Researcher: The target is a FabA-like domain protein from Desulfovibrio: MMPPLEAVLRFPGHASLLADHFPGAPRVPGSCLLEAMRRAVEEAFPSRRVCAVRRARFRHFVLPDSDLLCRMEPGDRGDALPSEVRCRLLHGDACLAEAVFSLE

The starting binder is a nanobody, numbered sequentially along its chain: DVQLVESGGGLVQPGGSLRLSCAASGFTSSIKAMGWFRQAPGKEREFIGAITSSSGDIFYAVSEKGRFTISRDNSKNTLYLQMNSLRPEDTAVYYCAAGNKEKISPSAYNYWGQGTLVTVSS

Structure prediction before any mutation:
């Protein structure tokens, strides 16, 4: 069984999506946060892919060029691969966003 | 067709630091993930952390409490493990591992080094 994991994620400020949406006050869109968390989940859990986002919450704006921690907590501990993973996107002690992903 | 060689182990006092290196050679273009594991005598092999090639995401087991840092040389083929605030329970053989997929789970690693011993003792 793999222990709870954290991934270090970065969101570059020069990405074309950020430049198009928020000139002068760039913020990372929620869809970019979800994609980065989804990617980390699929890298961490073998032979599985995310098939759904069951819940997503965006609590604070995320500024570009920040290093953020994505804490991944699988939803069960049986011999089978987990069917859900909860992710919290953290900066220091603050939770900036969270999502629950279903896996198949 | 990929070889991994760990180095940098040795004897260190509690509270000290060590930097381990893992040099990869052979068919290194196939490497998609690299990671660090350790195994103390009589215990199961323990995951420390890993990095994937395309995303560059760095993963850590939460139990390490930020004492360990993984990095990779961008000229490629060398993975590092910086260990700080070492304790006697960190005494183990430290292994580098590599895999051909963008996955960091234990079953994803195809290649293993021979290990480097770290002893933390006063």
């Amino acid at each position: 069984m793999m222990p709870p994991l954290e991934a270090v994620l970065r969101f570059p400020g020069h990405a074309s999506l950020l430049a198009d949406h928020f000139p002068g006050a760039p913020r990372v869109p929620g869809s970019c946060l979800l994609e980065a968390m989804r990617r980390a989940v699929e890298e961490a859990f073998p032979s599985r892919r995310v098939c759904a986002v069951r819940r997503a919450r965006f609590r604070h704006f995320v500024l570009p060029d920040s290093d953020l921690l994505c804490r991944m907590e699988p939803g069960d501990r049986g011999d089978a691969l987990p069917s859900e993973v909860r992710c919290r996107l953290l900066h220091g002690d603050a939770c900036l966003a969270e999502a629950v992903f279903s896996l198949e | 067709d990929v070889q991994l060689v760990e180095s940098g182990g040795g004897l260190v006092q509690p509270g000290g630091s060590l930097r381990l290196s893992c040099a990869a050679s052979g068919f290194t273009s196939s490497i998609k993930a690299m990671g660090w594991f350790r195994q103390a005598p009589g215990k199961e092999r323990e995951f420390i952390g890993a990095i994937t090639s395309s995303s560059g995401d760095i993963f850590y087991a939460v139990s390490e409490k930020g004492r360990f840092t993984i990095s990779r040389d961008n000229s490629k083929n060398t993975l590092y493990l910086q260990m700080n605030s070492l304790r006697p329970e960190d005494t183990a053989v430290y292994y580098c591992a590599a895999g051909n997929k963008e996955k960091i789970s234990p079953s994803a690693y195809n290649y293993w080094g021979q290990g480097t011993l770290v002893t933390v003792s006063s």

Modeller: All structures and effects on binding described here are computed predictions, not laboratory measurements.

Researcher: Might the Ser55Arg variant be expected to bind the target more poorly?

Modeller: Yes, poorer binding is expected, so the starting design remains the baseline. In the binder's CDR2 loop, Ser55 rests against target Arg39 and hydrogen-bonds to target Glu43. The variant cannot be placed reliably, but a long, positive side chain may be unwelcome beside Arg39.

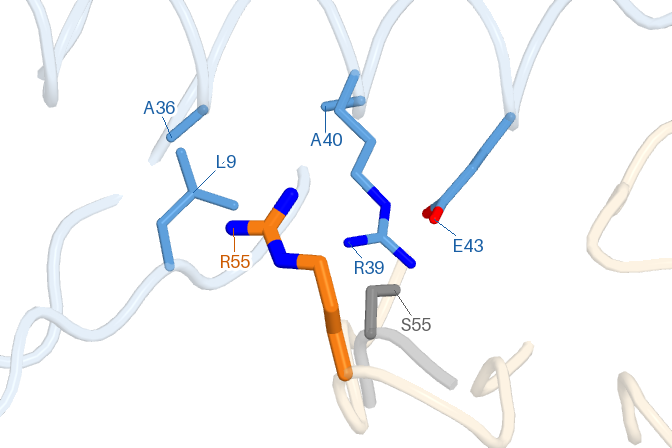
Ser55Arg, with the old side chain gray, the new one orange, and target residues including Arg39 and Glu43 blue. Each close-up shows one of several predicted models, with close polar atoms joined by dashes; a bond that most other predictions lack is treated as absent in the text.

Researcher: If the binder carried Thr52His + Ser55Lys + Ile104Tyr, would its binding get stronger?

Modeller: No, it is predicted to weaken greatly. In the baseline, Thr52 and Ser55 in CDR2 both contact target Glu43, while Ile104 in CDR3 makes a backbone hydrogen bond to it and touches target Ala44. Larger residues may crowd this target helix, though no dependable pose emerges to show that.

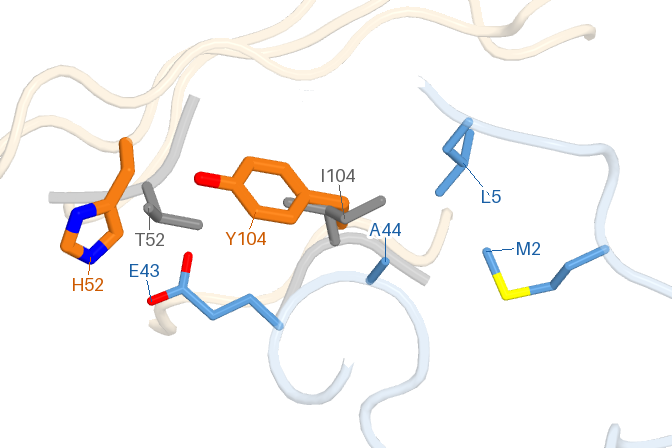
Ile104Tyr and Thr52His with target Met2, Leu5, Glu43 and Ala44.

Researcher: Could you help me understand how Glu102Asp affects recognition of the target?

Modeller: Predicted recognition improves, and this candidate becomes the baseline. Either acid at this CDR3 position puts a negative charge near target Glu43. The shorter one might ease the repulsion, but the contacts alone do not explain the gain.

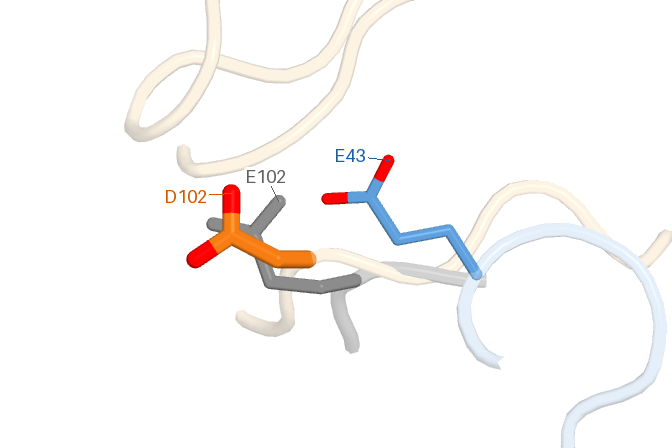
Glu102Asp beside target Glu43.

Researcher: With Ser55Trp + Ile104Phe, what outcome for binding would you anticipate?

Modeller: A steep predicted decline, with no trustworthy pose. Aromatic rings replace the small serine beside target Arg39 and Glu43 and the branched isoleucine against target Ala44. Either could be too bulky.

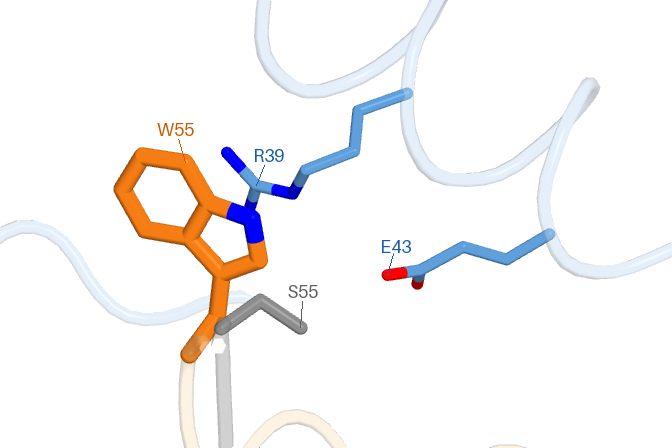
Ser55Trp laid onto the earlier design's pose, with target Arg39 and Glu43.

Researcher: Does Lys103His + Ile104Leu tend to improve or spoil binding?

Modeller: It is predicted to spoil it badly. The baseline's CDR3 holds the end of the target helix, with Lys103 bonding to the backbone of target Glu42 and Ile104 to that of target Glu43. Histidine lacks lysine's reach and leucine branches differently, but the variant's placement is too uncertain to show what fails.

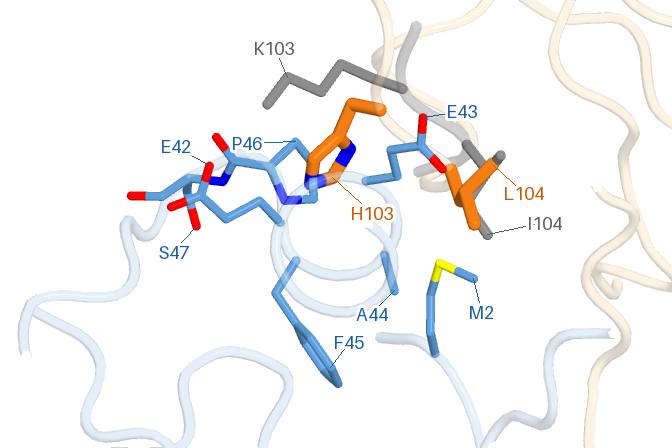
Lys103His + Ile104Leu laid onto the earlier pose, with target Glu42 through Ser47.

Researcher: Would Ser55Gly + Ile104Arg likely compromise the binder's hold?

Modeller: Yes, severely, according to the prediction, which finds no convincing pose. Glycine removes the hydroxyl that bonds to target Glu43, and arginine brings a charge where isoleucine meets the nonpolar target Ala44. Both could contribute.

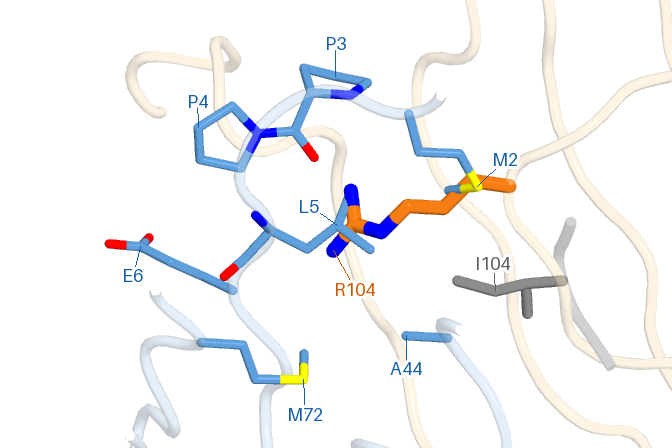
Ile104Arg laid onto the earlier pose, with target residues including Leu5, Ala44 and Met72.

Researcher: Might Ile58Leu + Asp102Ser + Ser105Phe be expected to bind more poorly?

Modeller: No, better binding is expected, and all three substitutions enter the baseline. In CDR2, Leu58 keeps the backbone hydrogen bond to Val8 on a target strand and adds packing against it. In CDR3, Ser102 replaces a like charge near target Glu43 with a hydrogen bond, and Phe105 reaches target Phe45 as well as the Pro46 that serine contacts. Each is plausibly helpful, but their effects are not separated.

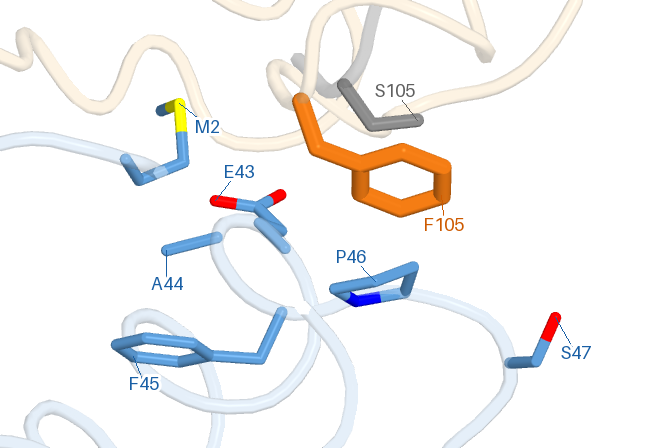
Ser105Phe with target residues including Phe45 and Pro46.

Researcher: If the binder carried Ser102Glu, would binding get stronger?

Modeller: No, predicted binding stays about the same, so Ser102 is kept. A negative charge returns near target Glu43, which loses its hydrogen bonds from binder Ser102 and Thr52. That suggests those bonds contribute little here.

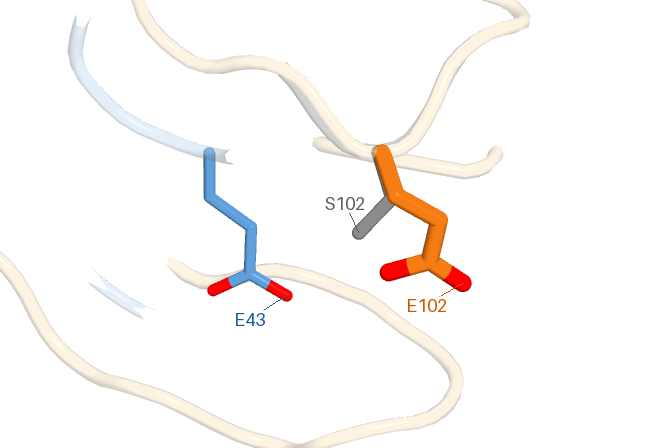
Ser102Glu beside target Glu43.

Researcher: I wonder what Ser54Thr + Ile58Leu's further change, Leu58Tyr, does to recognition.

Modeller: With Ser54Thr + Leu58Tyr, modelled recognition looks essentially the same, and neither is adopted. Ser54 in CDR2 only grazes target Glu43, and threonine makes no lasting contact. Binder Tyr58 preserves both the backbone bond and the packing with target Val8, so a ring seems to be tolerated there.

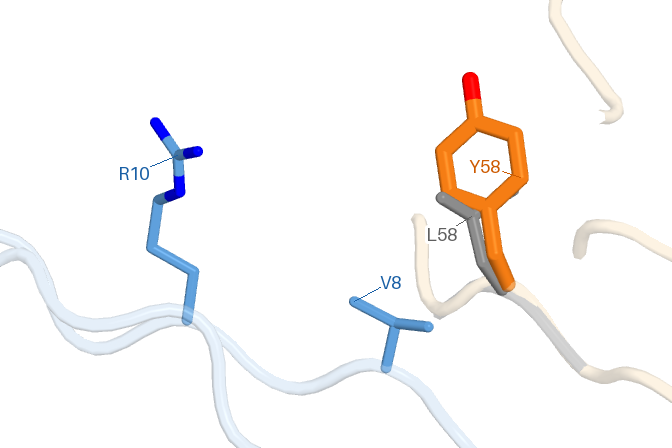
Leu58Tyr with target Val8 and Arg10.

Researcher: What would you anticipate from Thr52Val + Asp57Ile?

Modeller: A predicted improvement, and both CDR2 substitutions are carried forward. Binder Asp57 forms a salt bridge with target Arg39 but also lies near the negative Glu43. Isoleucine instead settles against target Leu9 and Ala40. Binder Val52 still leans on Glu43, without threonine's hydrogen bond.

Elsewhere, binder Lys103 gains contact with target Glu43 and a bond to the backbone of target Ser47. Binder Phe47 leaves target Met2, and binder Ser102 loses its bond to Glu43. Nonpolar packing and reduced repulsion may together outweigh the lost polar interactions.

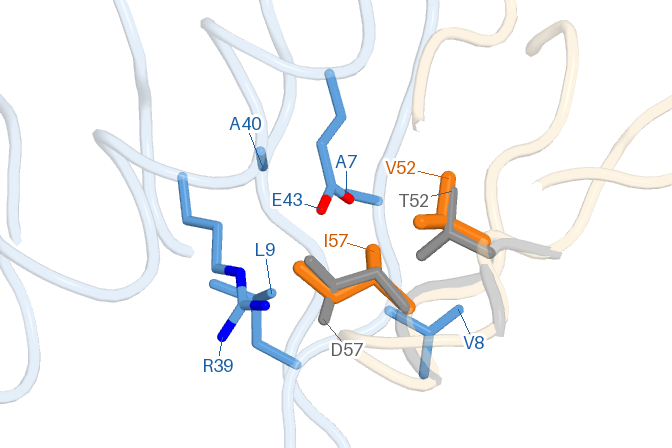
Thr52Val + Asp57Ile with target residues including Leu9, Arg39, Ala40 and Glu43.

Researcher: Could you tell me whether Ser102Tyr tends to improve or spoil binding?

Modeller: It spoils predicted binding severely. Serine hardly reaches target Glu43, whereas tyrosine lies against it and target Pro46. Binder Lys103 and Ile104 pick up contacts with target Pro46 and Leu5, respectively. However, binder Val52 and Lys103 come away from Glu43, and Lys103 loses its bond to the target's Glu42 backbone. The ring seems to fit at its neighbours' expense.

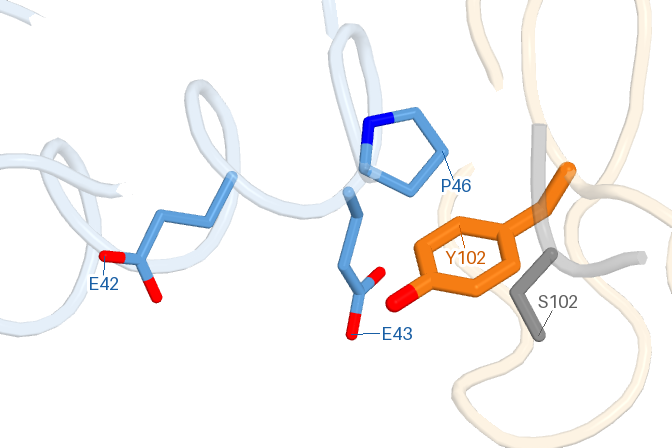
Ser102Tyr with target Glu42, Glu43 and Pro46, the old binder laid onto the new pose.

Researcher: Would Phe59Tyr likely compromise the hold on the target?

Modeller: Unlikely; the predicted hold is similar, and Phe59 stays. Either ring at this CDR2 position nestles among target Ala7, Ala40, Glu43, Ala44 and Met72. Tyrosine adds a hydrogen bond to Glu43, and binder Phe105 reaches Ala44. Binder Lys103, though, loses its contacts with target Glu43 and Ser47, perhaps cancelling those gains.

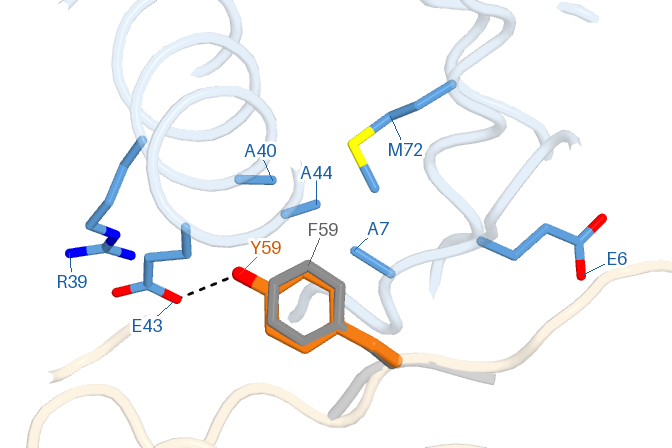
Phe59Tyr with target residues including Ala7, Ala40, Glu43 and Met72.

Researcher: Might Ser53Leu + Ser55Gly + Ser102Tyr bind more poorly?

Modeller: Yes, far poorer binding is expected, and the pose is unresolved. Ser53 in CDR2 has no consistent target contact, while glycine at 55 removes a hydrogen-bond partner for target Glu43. Ser102Tyr is already damaging alone, so it could account for the result.

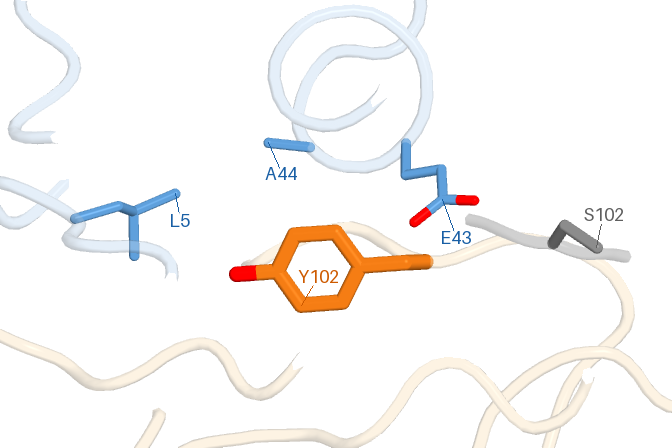
Ser102Tyr laid onto the earlier pose, with target Leu5, Glu43 and Ala44.

Researcher: Would binding get stronger with Ser55Ala + Phe105Gln?

Modeller: No, it is predicted to weaken sharply. Alanine cannot make serine's hydrogen bond to target Glu43 and only brushes target Arg39. Glutamine retains contact with target Pro46 but not Phe45. Binder Lys103 also trades target Glu43 and Ser47 for Pro46. Both loops lose contacts, so neither substitution can be singled out.

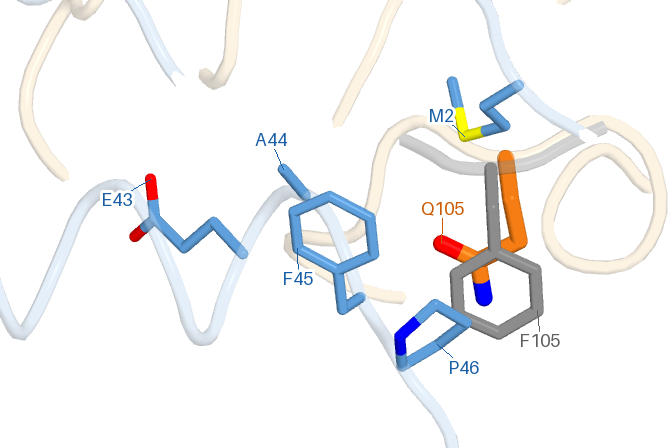
Phe105Gln with target residues including Phe45 and Pro46.

Researcher: How does Leu58Ile + Lys103Arg affect recognition?

Modeller: Predicted recognition suffers greatly. Isoleucine keeps the backbone bond to target Val8 but gives up the packing. Arginine lies against target Pro46, without lysine's contact with target Glu43 or its bonds to the Glu42 and Ser47 backbones. Positive charge alone may not be enough at 103.

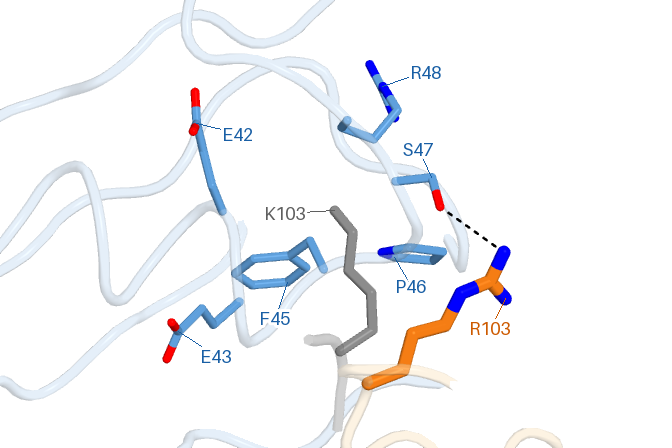
Lys103Arg with target residues including Glu42, Pro46 and Ser47.

Researcher: What outcome would you anticipate for Leu58Trp + Phe59Leu + Lys103Arg?

Modeller: A large predicted decline, with no reliable structure to inspect. Tryptophan adds bulk by target Val8, leucine may underfill the ring's space between the target's strand and helix, and arginine may again miss lysine's hydrogen bonds.

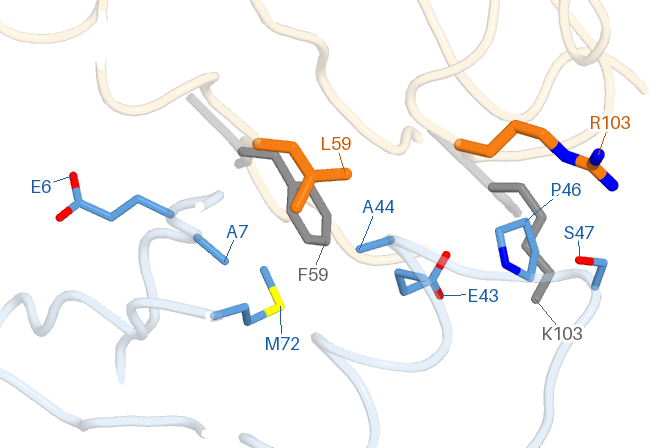
Phe59Leu and Lys103Arg with target residues including Ala7, Glu43, Pro46 and Met72.

Researcher: Does Ser102Asn tend to improve binding or spoil it?

Modeller: It seems to do neither in the prediction, so serine remains. Asparagine only skims target Glu42 and Glu43, much as serine skims Glu43. A modest polar side chain apparently sits here without disturbing its neighbours.

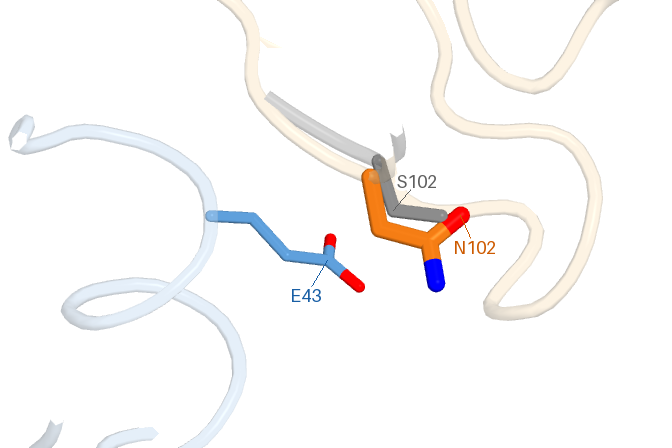
Ser102Asn beside target Glu43.

Researcher: Would Ser55Leu + Leu58Val + Phe59Trp likely compromise the hold?

Modeller: Yes, a much weaker hold is predicted. The binder slips along the target strand: residue 58's backbone bond moves from target Val8 to Arg10, and that of framework Tyr60 from target Glu6 to Val8. Binder Trp59 gains target Leu9 but leaves Glu43, Ala44 and Met72, and binder Leu55 lacks serine's bond to Glu43. Extra bulk may force the shift, and new contacts from binder Ile57 to target Phe11 and Ala36 apparently do not compensate.

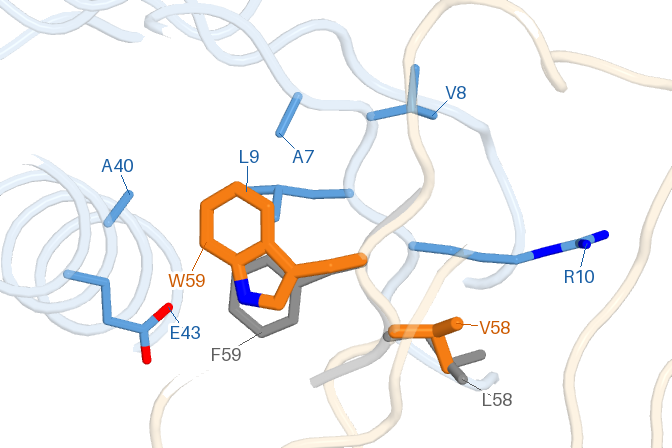
Phe59Trp and Leu58Val with target Ala7 through Arg10, Ala40 and Glu43, the old binder laid onto the new pose.

Researcher: Might Ile104Leu alone be expected to bind more poorly?

Modeller: Yes, much poorer binding is expected. Leucine still touches target Ala44, but the backbone bond to target Glu43 disappears. Binder Val52 also loses Glu43, and binder Lys103 its bond to target Ser47. Isoleucine's branch close to the backbone may help keep CDR3 in shape.

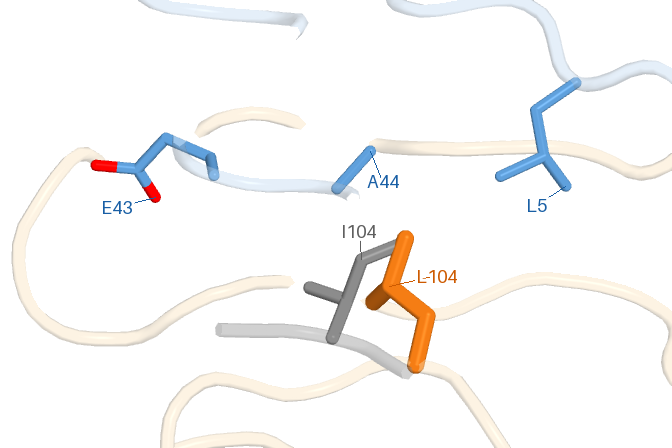
Ile104Leu with target Leu5, Glu43 and Ala44.

Researcher: Which candidate ranks best overall?

Modeller: The one carrying Thr52Val + Asp57Ile + Ile58Leu + Glu102Ser + Ser105Phe relative to the start. It is predicted to bind far better than the starting design, with a confidently modelled interface. Its sequence is: DVQLVESGGGLVQPGGSLRLSCAASGFTSSIKAMGWFRQAPGKEREFIGAIVSSSGILFYAVSEKGRFTISRDNSKNTLYLQMNSLRPEDTAVYYCAAGNKSKIFPSAYNYWGQGTLVTVSS

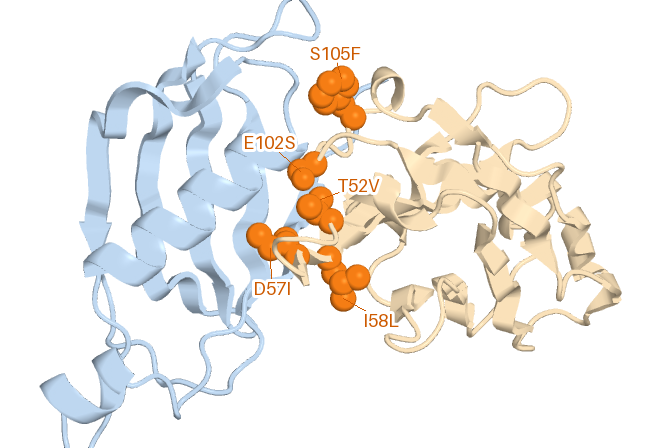
The final complex, with the target pale blue, the binder pale orange and side chains that differ from the start as orange spheres.

Researcher: What does this target want from a binder?

Modeller: The predictions favor backbone pairing of binder Leu58, Tyr60 and Val62 with target Val8, Glu6 and Pro4, supported by nonpolar packing. That means isoleucine at binder position 57, a side chain at 58 that reaches target Val8, and phenylalanine or tyrosine at 59. Around the target helix, they favor the binder's compact Val52, a small hydroxyl at 55, lysine at 103 to bond with the target backbone, and isoleucine specifically at 104. An aromatic ring at 105 suits target Phe45 and Pro46.

Binder position 102 accepts serine, asparagine or even glutamate, but tyrosine there is disfavored, as are arginine at 55 and leucine at 104. More broadly, the predictions argue against bulk that shifts the strand pairing or pulls CDR3 off the target's backbone, even when it adds contacts of its own.